Interviewer: The surface this nanobody covers is a patch of proline-rich loops and adjoining helix on photosystem II extrinsic protein U, from the chloroplast of Cyanidium caldarium.

The target sequence is: RIDYEGIGYLGGGDKIDVNNANVRAYRKFPGLYPTAAKKIVQGGPYGTPDDILKNPELSERDKEVIKKYMDRFVALPPTPEYFTDRVNNGIYK

The starting nanobody is: QLQLVESGGGLVQAGGSMRLSCAASRNISGDVTGWHRQAPGKQRELVAKIFLDLTDYADSVKGRFTISRDNTKNTVYLQMNSLKVEDTAVYYCAAFDYSERRWYWGQGTQVTVSS

The two are predicted to dock like this:
């Protein structure tokens, strides 16, 4: 059915679950959407939000923006209900 | 501790096909698993990942590569079709261990695509 533990972090609140949230959830943070957000979504899952910075595809600009919002990120367990929403098909669900 | 062993790499002509295998030391059906590659002098990049029955691909391989899994053998596969010289790289299998919240990596297998 639905991931009840992570639902408040999927775009409706102050924090974003970097392991399950859709790329569109990042639109509320200036500079993250669309480029850095796509890389965050595609590079997951992460053990902690800091692990995002280990993604070798990030530019230095991407890293700066991600660091700016790091305290807004959480990393909850990957959930199959939201796996498609995070990757190529998630925009249309 | 999760162990991953890649096999199936080698030399192939452009336009050809090759199938990579990644054998895991335990059931990985509940883990996000995938393939990455690193060409000489380049950074490692995602190729494909699979979680349960869900898949995602890098744009550069979409339509040519297929990731799949055999749960009875704890094995993940990468079927590579229409190979190009730019696909030449060391291919690494990786899996995200949910309980340890970290990635585990195989040692890599070389794929060389000749023109």
């Amino acid at each position: 059915r639905i991931d009840y533990e992570g639902i408040g972090y999927l775009g409706g609140g102050d924090k974003i679950d970097v392991n399950n949230a859709n790329v569109r959830a990042y639109r509320k943070f200036p500079g993250l959407y669309p480029t850095a957000a796509k890389k965050i979504v595609q590079g997951g899952p992460y053990g902690t939000p800091d692990d995002i910075l280990k993604n070798p595809e990030l530019s230095e600009r991407d890293k700066e923006v991600i660091k700016k919002y790091m305290d807004r990120f959480v990393a909850l367990p990957p959930t199959p209900e939201y796996f498609t929403d995070r990757v190529n098909n998630g925009i249309y669900k | 501790q999760l162990q991953l062993v890649e096999s199936g790499g080698g030399l192939v002509q452009a336009g050809g096909s090759m199938r990579l295998s990644c054998a895991a030391s335990r059931n990985i059906s509940g883990d996000v698993t995938g393939w990455h590659r690193q060409a000489p002098g380049k950074q490692r990049e995602l190729v494909a990942k699979i979680f349960l029955d869900l898949t995602d691909y890098a744009d550069s391989v979409k339509g040519r590569f297929t990731i799949s899994r055999d749960n009875t053998k704890n094995t993940v596969y990468l079927q590579m079709n229409s190979l190009k010289v730019e696909d030449t790289a060391v291919y690494y299998c990786a899996a995200f261990d949910y309980s340890e919240r970290r990635w585990y990596w195989g040692q890599g297998t070389q794929v060389t695509v000749s023109s």

How do the two meet?

Designer: Every structure and outcome here is a computed prediction, not a measurement. Numbering runs sequentially along each chain, with no antibody scheme. The binder's CDR2 loop lies against target Pro78, Thr79, Pro80 and Phe83. CDR3 covers target Pro45 through Gly47, plus Pro77 and Pro78, while Val32 of CDR1 touches both stretches. Each round mutates the best binder so far, which we call the template.

Interviewer: Are Leu54→Asp and Phe96→Met deleterious to binding?

Designer: Yes, they are predicted to be severely so. In the template, Leu54 of CDR2 rests on target Pro80 and Phe83, and Phe96 of CDR3 covers target Pro45, Tyr46, Gly47 and Pro78. The variant cannot be placed reliably. A charge beside nonpolar rings and the loss of an aromatic face could each be responsible.

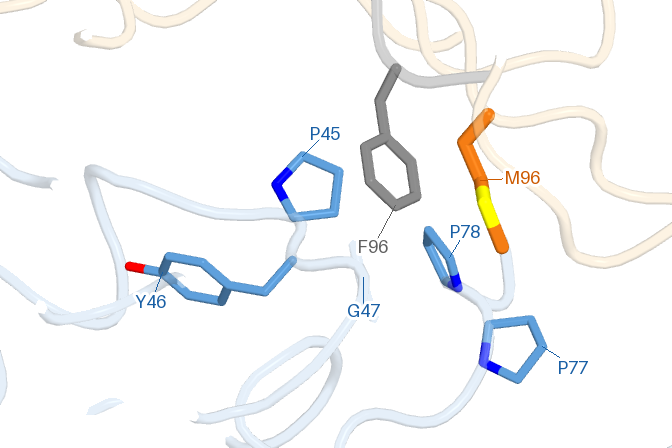
Phe96→Met near target Pro45, Tyr46, Gly47 and Pro78, with the old side chain gray, the new one orange and target residues blue. Here and below, any dashes link polar atoms that lie close in one sampled model; the discussion ignores those that don't recur across predictions.

Interviewer: Do Asp56→Asn and Tyr57→Thr strengthen or weaken the complex?

Designer: They do neither in the prediction, so the template stays. Neither CDR2 residue has a steady contact beforehand. Neutral Asn56 reaches target Val87, Thr57 remains unengaged, and binder Val32 loses target Phe83, which may amount to an even trade.

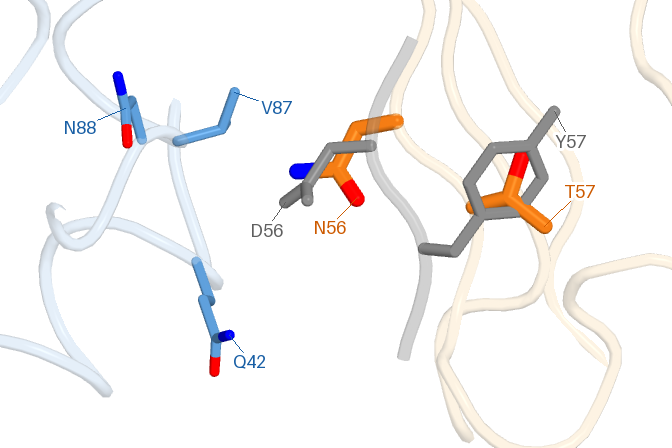
Asp56→Asn and Tyr57→Thr, with target Gln42, Val87 and Asn88.

Interviewer: True or false: with Lys49→Asp and Leu54→Met, the variant and template bind about equally?

Designer: False; the variant is predicted to bind worse. Both original CDR2 side chains lean on target Phe83, and the variant has no dependable placement. Methionine keeps position 54 nonpolar, so the charge reversal at 49 is a natural suspect, but the two effects are not separated.

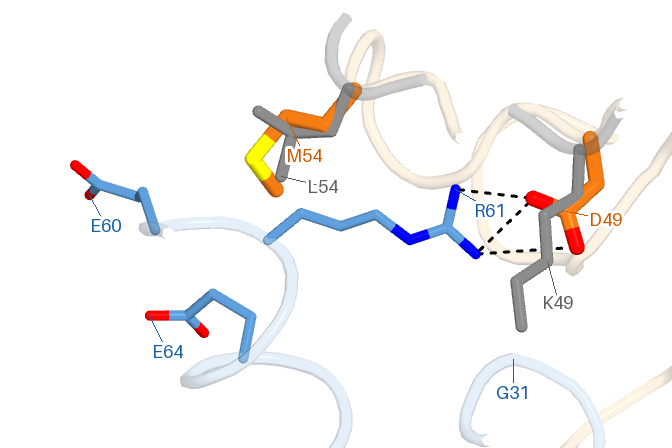
Leu54→Met and Lys49→Asp, with the old binder laid onto the new pose near target Gly31, Glu60, Arg61 and Glu64.

Interviewer: Do Phe51→Trp and Tyr98→Ser harm binding?

Designer: No, the pair is predicted to be neutral and is not kept. In CDR2, Trp51 covers target Pro78, Thr79, Pro80 and Phe83 just as phenylalanine does, suggesting room for a larger ring. In CDR3, little Ser98 gives up tyrosine's contacts with target Pro77 and Pro78. Gains elsewhere, such as binder Leu54 reaching target Thr84, may compensate.

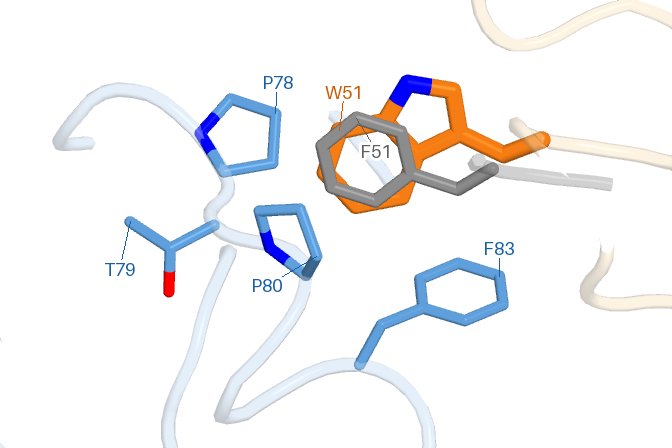
Phe51→Trp beside target Pro78, Thr79, Pro80 and Phe83.

Interviewer: Is the complex stronger or weaker with Thr55→Ile and Phe96→Tyr?

Designer: Far weaker, as modelled. Thr55 of CDR2 only grazes target Phe83, whereas binder Phe96 sits against the target's Pro45 loop. Tyrosine's hydroxyl might be buried there without a hydrogen-bond partner. With no trustworthy arrangement to inspect, though, Ile55 could equally be at fault.

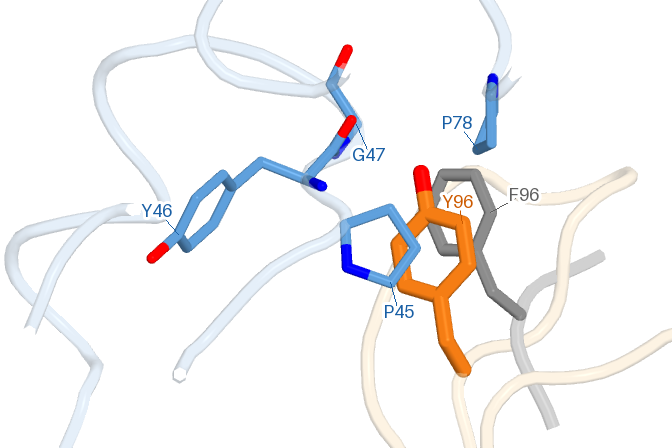
Phe96→Tyr beside target Pro45, Tyr46, Gly47 and Pro78.

Interviewer: Suppose I claim that Val32→Phe with Thr55→Ile leaves binding about the same.

Designer: False; predicted binding is far worse. Binder Val32 fits among target Pro45, Pro78 and Phe83, where a phenyl ring may be too bulky, and the variant finds no convincing fit. Ile55 appears in both this round and the previous one, so it remains a suspect too.

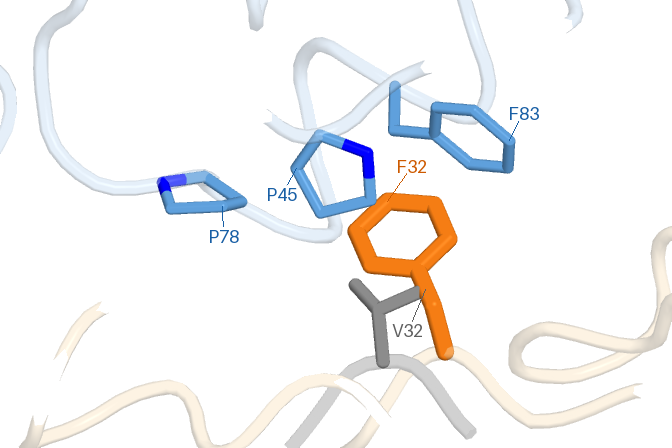
Val32→Phe among target Pro45, Pro78 and Phe83.

Interviewer: Are Asp56→Leu and Tyr98→Met deleterious?

Designer: No, they are predicted to be advantageous, and both enter the template. Where Asp56 has no steady partner, Leu56 meets target Phe83, Thr84 and Ile91, plausibly extending CDR2's nonpolar surface. Met98 keeps target Pro78 but lets go of Pro77. The new contacts point toward leucine, although the gain belongs to the pair.

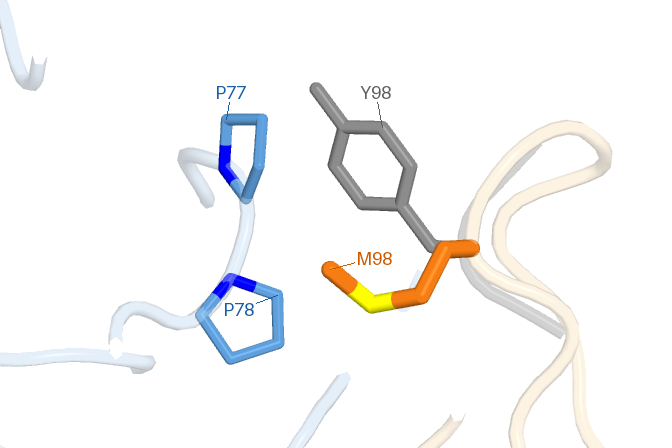
Tyr98→Met beside target Pro77 and Pro78.

Interviewer: Do Lys49→Phe and Phe96→Trp strengthen or weaken the complex?

Designer: They weaken the modelled complex. In the current template, Lys49 donates hydrogen bonds to the backbone of target Gln42 and Gly44, which a phenyl ring cannot do. The variant sits differently: Phe49 lands on target Pro80, and Trp96 lies on target Phe83, away from the Pro45 loop. Losing the lysine's bonds may release the original orientation.

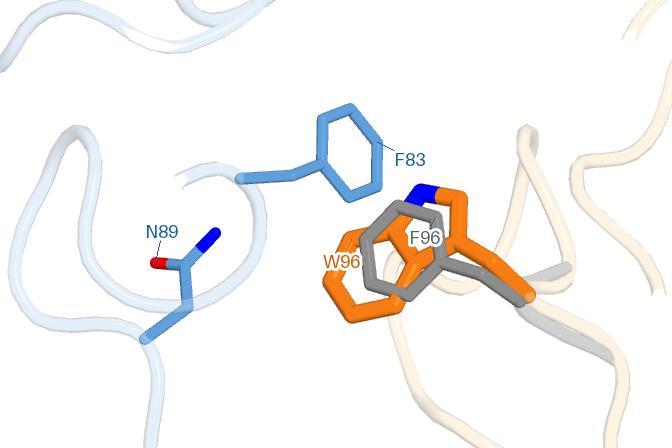
Phe96→Trp, with the old binder laid onto the new pose near target Phe83 and Asn89.

Interviewer: True or false: a variant with Gly30→Asp and Leu56→Asp matches the template?

Designer: False; it is expected to bind worse. Position 30 in CDR1 has no steady contact either way. Restoring Asp56 trades leucine's hold on target Phe83, Thr84 and Ile91 for a faint brush with Phe83, supporting the case for leucine. Binder Glu45 also comes close to target Glu57, where like charges may repel.

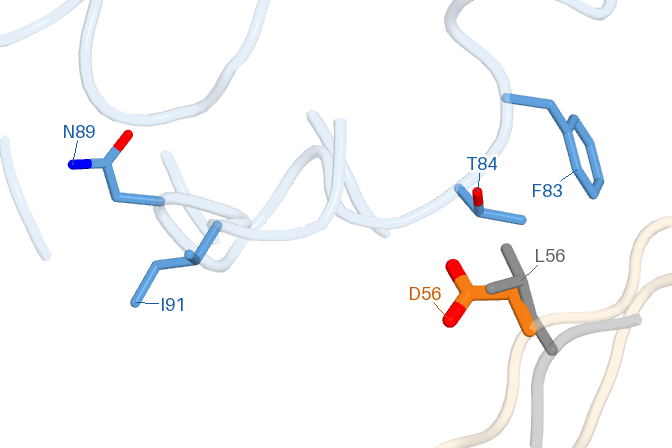
Leu56→Asp near target Phe83, Thr84, Asn89 and Ile91.

Interviewer: Are Arg101→Leu and Trp103→Met damaging?

Designer: No, they are computed to be neutral, and the template stands. These CDR3 mutations remove Arg101's hydrogen bonds to the target backbone at Gly47 and Ala75, and Trp103's at Pro45. Met103 still rests on that proline, while Leu101 hardly reaches the target. New bonds from framework Gln43 to the backbone of target Glu57 and Leu58 may offset the losses.

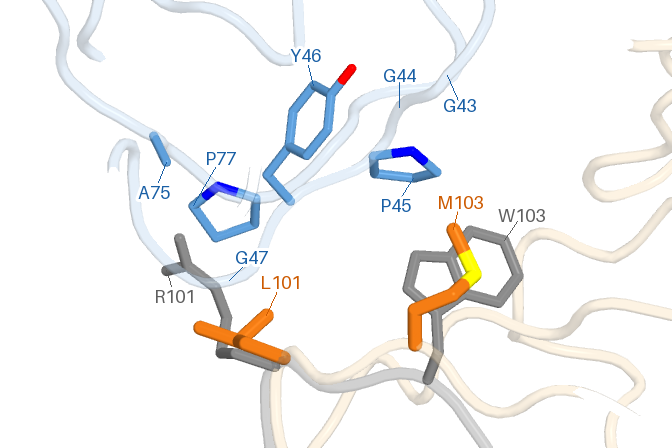
Arg101→Leu and Trp103→Met near target Pro45, Gly47, Ala75 and Pro77.

Interviewer: Do Leu54→Thr and Arg101→Asn tighten or loosen the complex?

Designer: They are predicted to loosen it. Smaller, more polar Thr54 keeps target Phe83 but exchanges Pro80 and Thr84 for Val87. Asn101 loses arginine's backbone bonds, perhaps for lack of reach. The binder shifts, taking its Phe51 off target Pro78 and its Leu56 off target Phe83, so the cost may spread beyond the mutated sites.

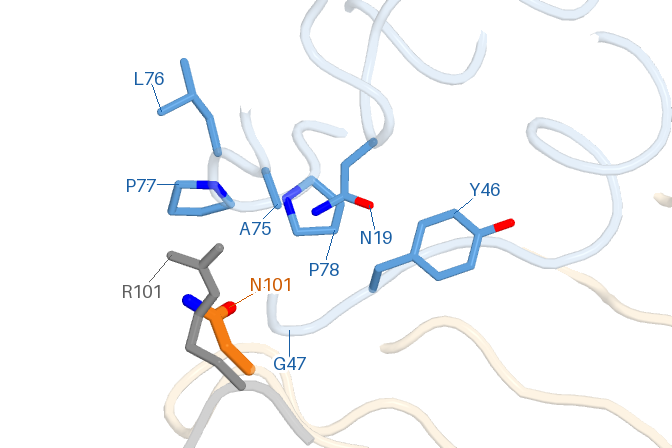
Arg101→Asn near target Gly47, Ala75, Pro77 and Pro78.

Interviewer: My claim is that Phe51→Ser with Phe96→Met binds about as well as the template. True?

Designer: False; predicted binding is much worse. The binder's two rings together span the target from Pro45 across Pro78 to Phe83, and without them no reliable complex emerges. Aromatic faces stack well against proline, which serine and flexible methionine probably cannot reproduce here.

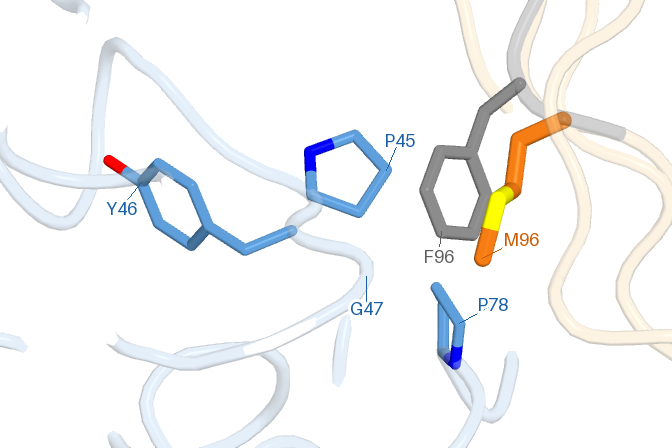
Phe96→Met beside target Pro45, Tyr46, Gly47 and Pro78.

Interviewer: Are Ser29→Ala and Thr33→Leu deleterious?

Designer: No, they bring a slight predicted advantage and join the template. Neither CDR1 position touches the target steadily before or after, and binder Phe96 loses target Pro78. The contacts do not explain this gain.

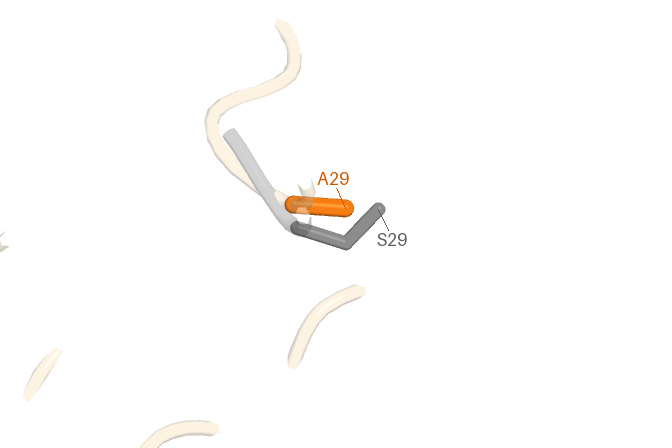
Ser29→Ala, with no target residue close enough to be drawn.

Interviewer: Do Lys49→Ile and Arg101→Gln strengthen or weaken the complex?

Designer: They greatly weaken it in the prediction. Binder Lys49 bonds to the target backbone at Gln42 and Gly44, and binder Arg101 at Gly47 and Ala75. The variant drops both positive charges and has no clear docking position. Since Leu101 is tolerated in an earlier pairing, losing the lysine seems the likelier cause.

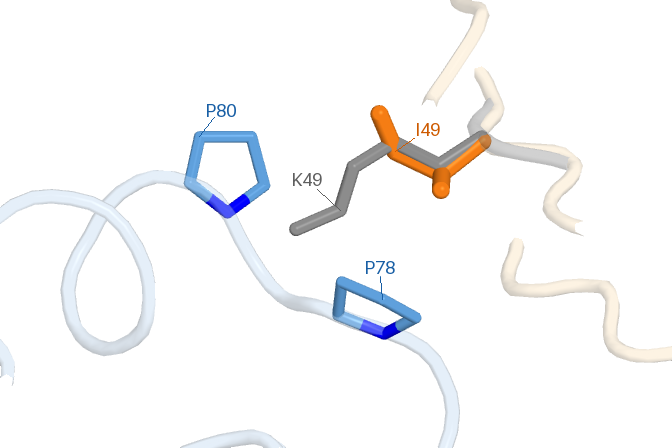
Lys49→Ile, with the old binder laid onto the new pose near target Pro78 and Pro80.

Interviewer: True or false: Leu52→Phe with Arg101→Leu leaves binding about equal?

Designer: False, narrowly; modelled binding is slightly worse. Phe52 in CDR2 keeps leucine's contact with target Pro80, while Leu101 lies on target Pro77 without arginine's hydrogen bonds. The binder slides, separating its Leu54 from target Thr84 and its Leu56 from target Phe83. New contacts, including binder Phe51 with target Tyr82, apparently fall short of compensating.

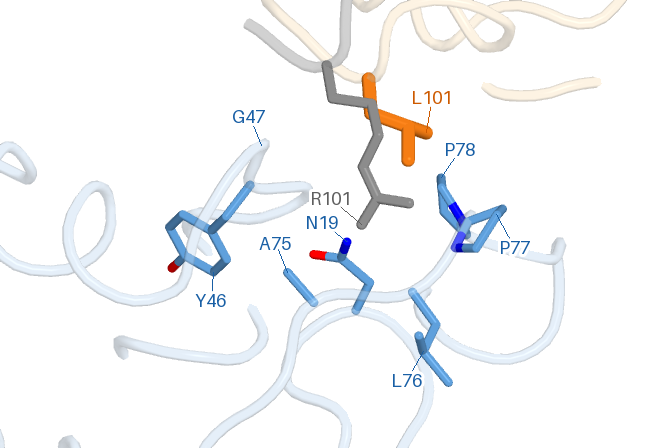
Arg101→Leu near target Gly47, Ala75, Pro77 and Pro78.

Interviewer: Do Gly30→Asn and Leu52→Tyr harm binding?

Designer: No, they improve predicted binding, and both are carried forward. Tyr52 takes over leucine's place on target Pro80, Asn30 makes no steady contact, and binder Phe96 regains target Pro78. A ring on proline may help, but Phe52 brings no net gain in its own pairing. The hydroxyl, the retained Arg101 or an effect of Asn30 on loop shape could make the difference.

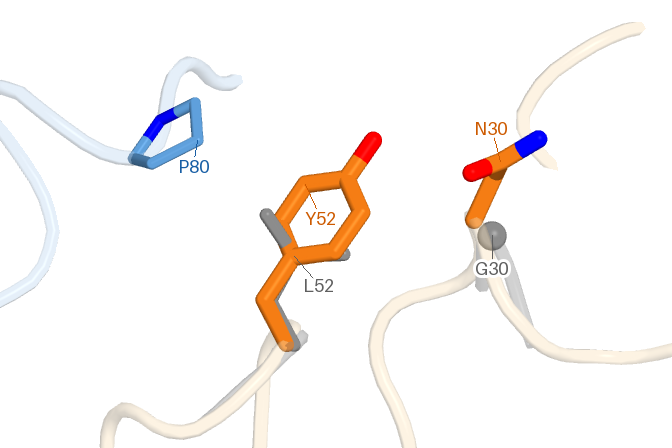
Leu52→Tyr and Gly30→Asn, with target Pro80.

Interviewer: Is the complex stronger or weaker with Phe51→Trp and Phe96→Trp?

Designer: Neither, as computed, so the template is unchanged. Trp51 retains all of phenylalanine's partners, and Trp96 keeps target Pro45, Tyr46 and Gly47 while losing Pro78. Both sites seem to accept a larger ring, which suggests that Phe49 is the main problem in the earlier pairing with Trp96.

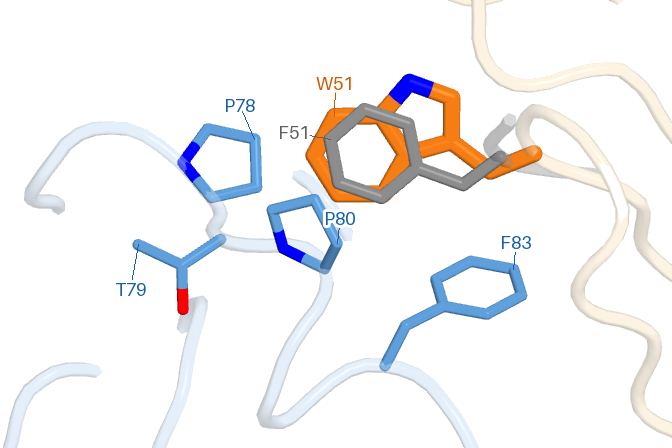
Phe51→Trp against target Pro78, Thr79, Pro80 and Phe83.

Interviewer: Which design comes out best overall?

Designer: The one carrying Ser29→Ala, Gly30→Asn, Thr33→Leu, Leu52→Tyr, Asp56→Leu and Tyr98→Met. It is predicted to bind far better than the start, with moderate confidence in its interface.

Its sequence is: QLQLVESGGGLVQAGGSMRLSCAASRNIANDVLGWHRQAPGKQRELVAKIFYDLTLYADSVKGRFTISRDNTKNTVYLQMNSLKVEDTAVYYCAAFDMSERRWYWGQGTQVTVSS

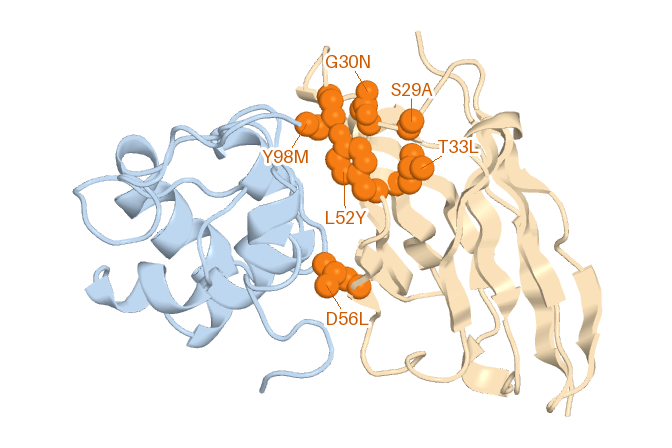
The whole final complex, with the target pale blue, the binder pale orange and side chains that differ from the start as orange spheres.

Interviewer: What does this target want from a binder?

Designer: The predictions favor nonpolar cover over its prolines and Phe83, with hydrogen bonds to its loop backbone. That means phenylalanine or tryptophan at binder positions 51 and 96, leucines at 54 and 56 around target Phe83 and Thr84, and Tyr52 on target Pro80. They also favor keeping compact Val32, and Lys49 for its bonds to target Gln42 and Gly44. Binder positions 98, 101 and 103 look more forgiving, though most variants that replace Arg101 fare worse.

Because the mutations come in pairs, each individual preference is an inference. With that caution, the predictions argue against replacing the binder's Lys49 or Leu54, and against aspartate at 56, serine at 51, methionine or tyrosine at 96, phenylalanine at 32 and isoleucine at 55.